# Fitting a minibinder to an actinomycete nucleotidyltransferase

This site asks one small protein to satisfy two kinds of chemistry. The target, a nucleotidyltransferase family protein from Actinomycetes, presents hydrophobic side chains such as Val6, Leu7, Tyr34 and Pro118 beside a largely polar loop running from Asp37 to Gln43. A partner has to cover the first group without stranding the charges and hydrogen-bonding groups of the second.

The target sequence is: MSGPIVLERTIAVHHRLRDAGIPNAVGGALALAYHVDDPRATQDIDINVWVPGDRASDVLDALPADVPWTDETLAVIARDEQVRIFWPVASQVPIPLDLFFASDELHRVAAQRCLTVPMLKTSVEILSATDLAVFKALFDRPKDWPDILALRDAHDSTLDLAEAIRWVTDLVGADDDRVRKLGDLCRHTAG

The starting design, a 64-residue minibinder, is: MEFKEGKRYRASPELDGKEYILEAIVYIEDGKRYLFSAESDDENEITVFVAKEENADKYFEEIE

Every structure and every shift in binding described here is computed, not measured. Each step makes a single change to the baseline, the best design up to that point.

## 1. N55D

The binder's Asn55 sits in a loop, hydrogen-bonding to the backbone of target Asp37 and resting on Pro39. The modeled complex suggests that N55D greatly loosens binding, so the baseline stands. The variant cannot be placed with confidence. Aspartate has no amide hydrogen to donate, and it would bring a negative charge toward the target's Asp37 and Asp38, either of which could account for the loss.

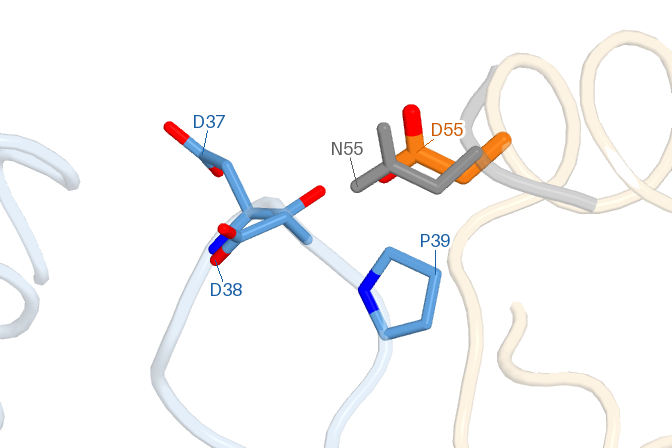
N55D beside target Asp37, Asp38 and Pro39, with the old side chain in gray, the new one in orange and the target in blue. Each close-up shows one of several predicted models, with close polar atoms joined by dashes; the description keeps to bonds found in a majority of the models.

## 2. T47N

Thr47, in a binder loop, lies against target Ala41 and hydrogen-bonds to Gln43. T47N gives a worse predicted binder and is set aside. No reliable arrangement of the complex emerges. Asparagine can still form hydrogen bonds, so I suspect that the position depends on threonine's particular spacing of hydroxyl and methyl.

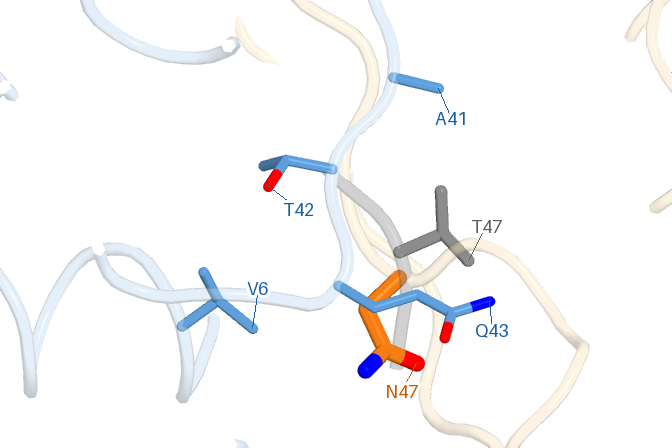
T47N near target Ala41, Thr42 and Gln43.

## 3. V48G

Val48, on the binder's fourth strand, packs against target Val6 and Leu7 and pairs with Thr42, backbone to backbone. The V48G variant is predicted to bind far less tightly than the baseline, which stays. Its position on the target is uncertain. Glycine removes the hydrophobic side chain and frees the backbone, probably undermining both packing and strand pairing.

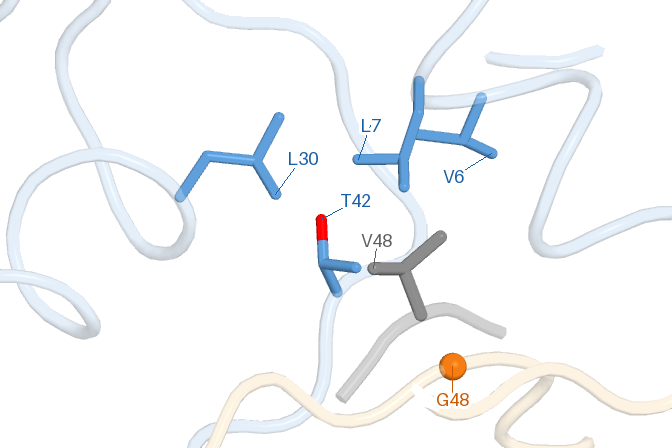
V48G with target Val6, Leu7, Leu30 and Thr42.

## 4. I28L

Ile28, on the binder's second strand, meets target Tyr34, Val117 and Pro118. Per the model, binding improves after I28L, and this becomes the baseline. Leucine touches the same residues, so the contacts alone do not explain the gain. Moving the branch one carbon outward may simply fit this hydrophobic patch better.

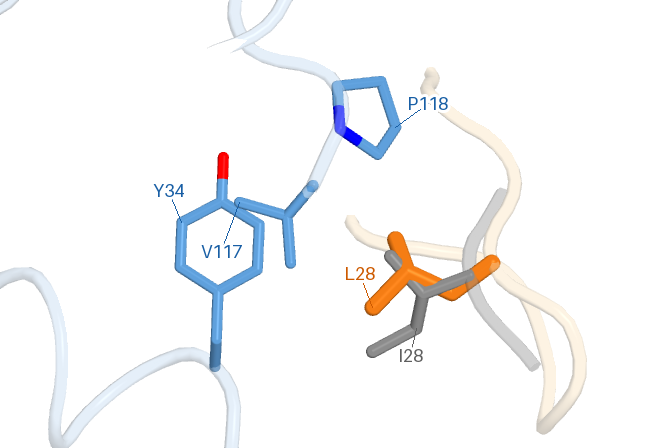
I28L against target Tyr34, Val117 and Pro118.

## 5. I46F

In the current baseline, the binder's loop residue Ile46 touches target Ile5 and Val6. By comparison, the binder carrying I46F shows a gain in predicted affinity, and the change is carried forward. The ring keeps Ile5, gives up Val6 and reaches Val89, Gln92 and Ile95, while binder Glu45 leaves target Val93. A broad aromatic face probably covers this mostly nonpolar surface more fully.

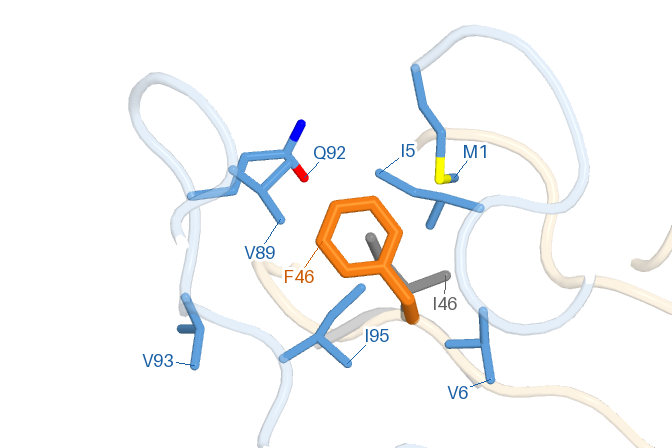
I46F among target Ile5, Val6, Val89, Gln92 and Ile95.

## 6. T47I

This step returns to binder Thr47, with its packing on target Ala41 and hydrogen bond to Gln43. The modeled complex suggests that T47I sharply weakens binding, and threonine stays. Ile47 now packs on target Val6 and Leu7 and pairs with the Thr42 backbone, the role Val48 normally plays. Binder Arg33 and Val50 lose their packing on target Tyr34, and binder Ser37 leaves Pro4. The strand seems to slip in register. With asparagine also disfavored, neither polarity nor branching alone appears sufficient here.

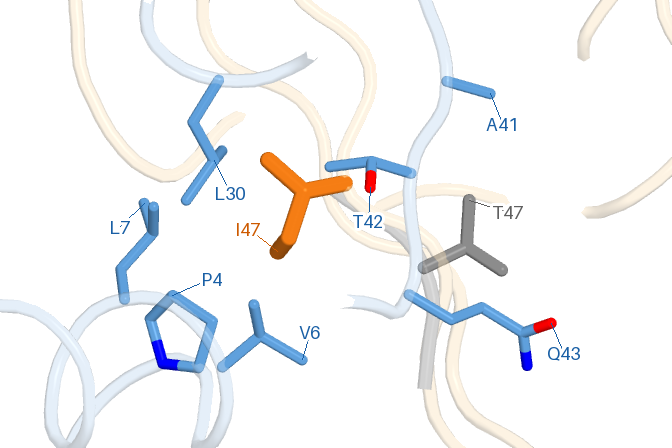
T47I with target Val6, Leu7, Ala41, Thr42 and Gln43.

## 7. S37F

Ser37, on the binder's third strand, sits against target Pro4. S37F yields a weaker binder in the prediction and is not kept. The new ring finds no lasting partner. The binder's own Tyr34 gains contact with target Tyr34, and its Phe36 with Leu7 and Met119, but its Leu28 loses target Tyr34 and Val117. The bulk likely pushes the sheet out of its preferred seat.

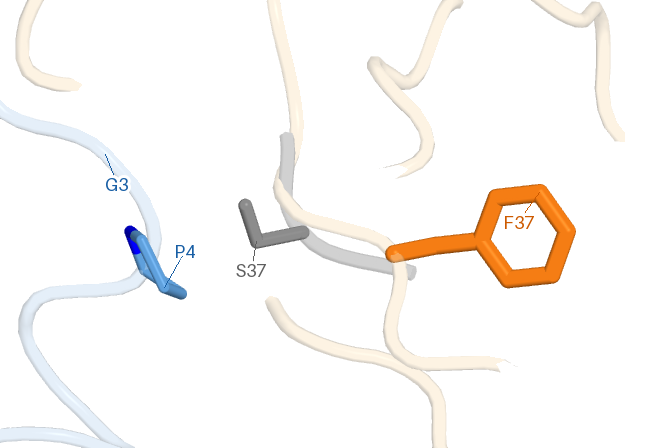
S37F beside target Gly3 and Pro4.

## 8. V50F

Val50, on the binder's fourth strand, packs against target Ala33 and Tyr34. The V50F complex is computed to be much weaker than the baseline, so valine remains. Phe50 touches the same residues and makes a backbone hydrogen bond to target Arg40, yet binder Ala24 loses target Leu120 and binder Arg33 no longer packs on Tyr34. The ring may prop the surfaces apart.

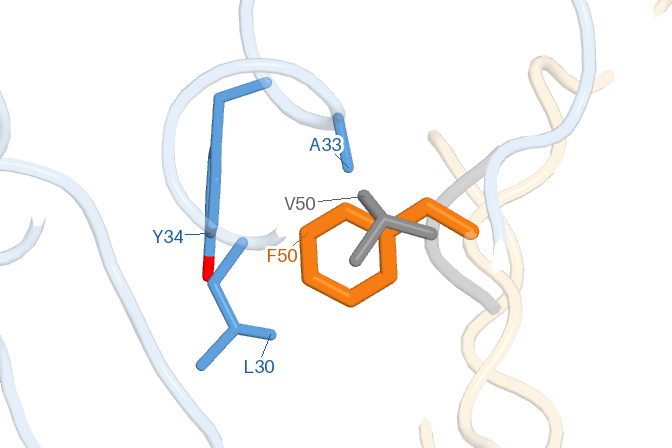
V50F against target Leu30, Ala33 and Tyr34.

## 9. N44T

Asn44, in a binder loop, touches target Val93. Per the model, N44T leaves binding about where it was, and the baseline is unchanged. Threonine makes no consistent contact with the target, which suggests that this peripheral contact is worth little.

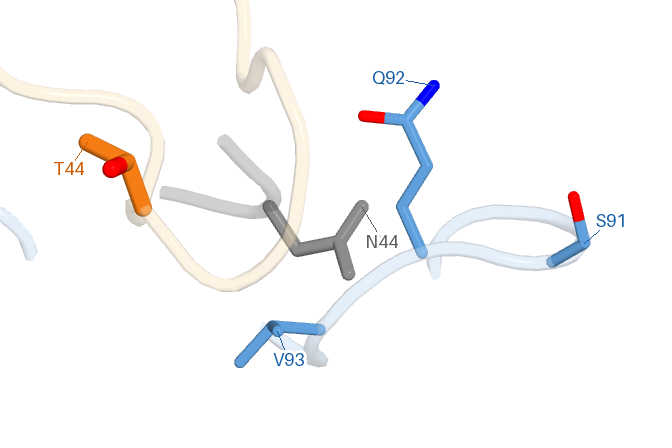
N44T near target Ser91, Gln92 and Val93.

## 10. Y59I

The binder's loop residue Tyr59 rests on target Pro39. Compared with the baseline, Y59I shows essentially no change in predicted affinity and is not adopted. Isoleucine has no persistent target contact. Binder Leu28 also loses target Val117, and the hydrogen bonds from binder Thr47 to Gln43 and binder Lys52 to the His35 backbone disappear. The contacts do not explain why this costs so little, but the ring appears dispensable here.

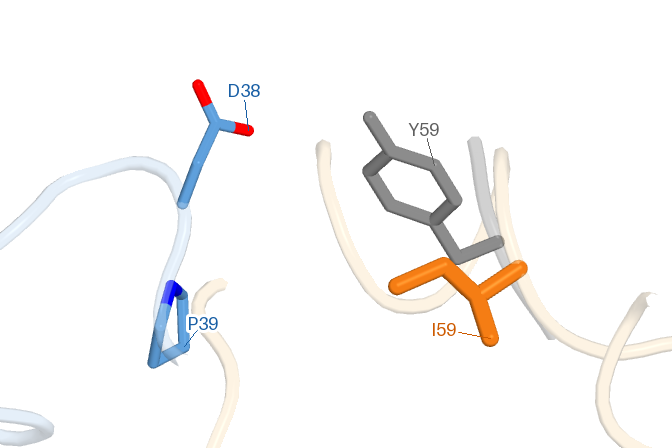
Y59I beside target Asp38 and Pro39.

## 11. E54R

Glu54, in a binder loop, has no stable contact with the target. The modeled complex suggests that E54R tightens binding, making this the new baseline. Arginine lies against target His155 and hydrogen-bonds to it. Binder Leu35, Thr47 and Lys52 also gain packing on target Leu120, Gln43 and Val36, respectively. The long side chain supplies a new contact, and reversing the charge probably suits the neighborhood of target Asp156.

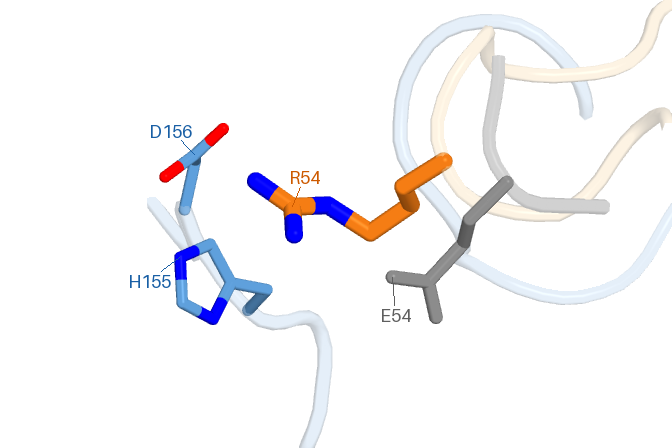
E54R with target His155 and Asp156.

## 12. E45L

Glu45, another binder loop residue, now holds no regular target contact. E45L gives a binder predicted to be no better or worse, so glutamate stays. Leucine only grazes target Gln43, and presumably buries too little surface to matter.

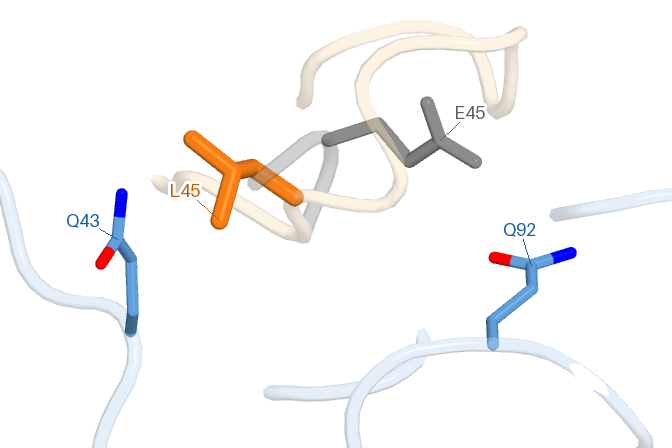
E45L near target Gln43 and Gln92.

## 13. Y59P

In this baseline, binder Tyr59 hydrogen-bonds to target Asp38 and packs on Asp38 and Pro39. The Y59P variant is expected to bind far less tightly and is dropped. Proline makes no sustained target contact. Binder Leu15 and Ala51 leave target Pro39, and Arg54 loses its hydrogen bond to target His155, although binder Glu39 gains one to target Ser2. Since isoleucine was tolerated, albeit on an earlier baseline, proline's constrained backbone is a likelier cause than loss of the ring.

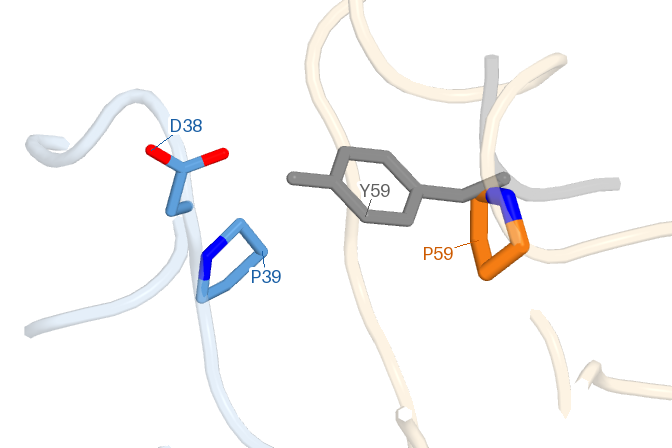
Y59P beside target Asp38 and Pro39.

## 14. L28Y

Binder Leu28 spans target Tyr34, Val117 and Pro118. Per the model, binding falls steeply after L28Y, and leucine is retained. Tyrosine keeps Val117 and Pro118 but loses Tyr34. Binder Arg33 also loses its packing on that residue, binder Thr47 its packing on Gln43, and binder Lys52 its hydrogen bond to the His35 backbone. The ring seems too large or rigid to settle where leucine does.

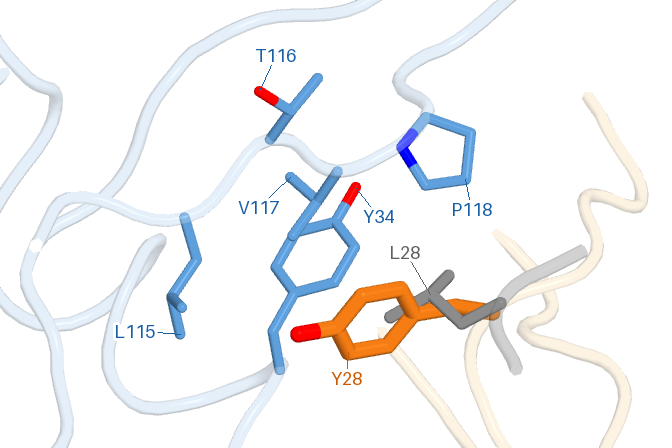
L28Y with target Tyr34, Val117 and Pro118.

## 15. L28F

L28F replaces the same binder leucine, lodged among target Tyr34, Val117 and Pro118, with a ring that has no hydroxyl. Against the baseline, this binder shows a loss of predicted affinity, and Leu28 stays. Phenylalanine likewise reaches only Val117 and Pro118. Both aromatics miss Tyr34, which points to ring shape as the common problem, with tyrosine's hydroxyl perhaps adding to the cost.

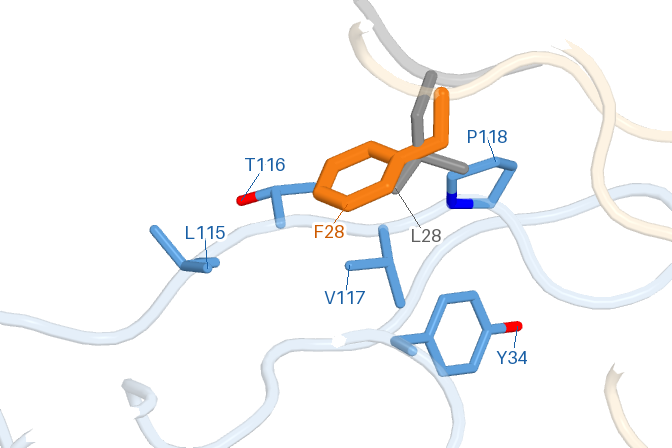
L28F with target Tyr34, Val117 and Pro118.

## 16. V50M

Here binder Val50, which touches target Ala33 and Tyr34, becomes a longer, flexible methionine. The modeled complex suggests that V50M loosens binding severely, and the baseline holds. Met50 keeps only Tyr34, and the binder shifts. Its Glu45 moves onto target Ala41 and its Phe46 onto Val6 and Leu7, while its Ala24 loses Leu120, and its Leu28 and Arg33 lose interactions with target Tyr34. Taken with V50F, this implies little room beyond a valine.

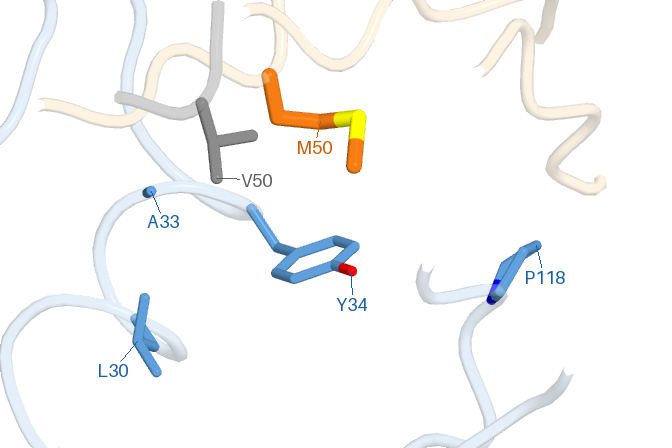
V50M near target Leu30, Ala33, Tyr34 and Pro118.

## 17. Y27F

Tyr27, on the binder's second strand, only brushes target Pro118. Y27F gives no appreciable change in predicted binding and is not carried forward. Phenylalanine makes the same glancing contact, so the hydroxyl seems to contribute little to the interface.

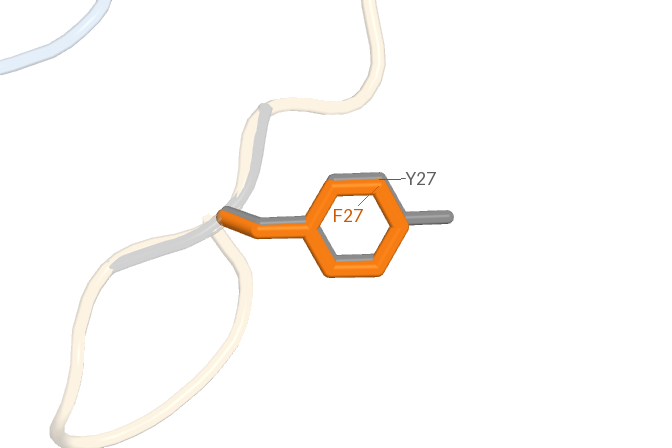
Y27F, with no target residue close enough to be drawn.

## What this target wants from a binder

The best design is I28L/I46F/E54R. Its modeled interface is confident, and it is predicted to bind far better than the starting design.

Its sequence is: MEFKEGKRYRASPELDGKEYILEAIVYLEDGKRYLFSAESDDENEFTVFVAKERNADKYFEEIE

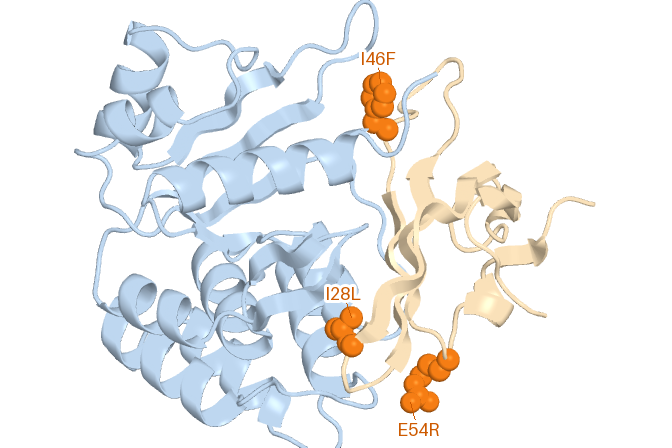
The final complex, with the target in pale blue, the binder in pale orange and the side chains that differ from the start as orange spheres.

The predictions favor hydrophobic side chains sized to each patch. Binder Val48 covers target Val6 and Leu7 while pairing with the Thr42 backbone, and binder Val50 fits closely against Ala33 and Tyr34. At binder position 28, leucine is preferred to isoleucine or an aromatic for spanning target Tyr34, Val117 and Pro118. Position 46 has room for phenylalanine against target Ile5, Val89, Gln92 and Ile95.

On the polar side, they favor threonine at binder position 47 beside target Gln43, a neutral hydrogen-bond donor at 55 facing the Asp37 backbone, and arginine at 54 reaching His155. Binder Lys52 also forms a salt bridge with target Asp37, although no step tests it.

The predictions argue against extra bulk at binder positions 37 and 50, aromatic rings at 28, glycine at 48, an acid at 55 and proline at 59. The changes tried at positions 27, 44 and 45 make little difference. Several disfavored variants gain contacts while giving up established ones, often around target Tyr34, so a new contact is best judged by how the rest of the binder sits once it is made.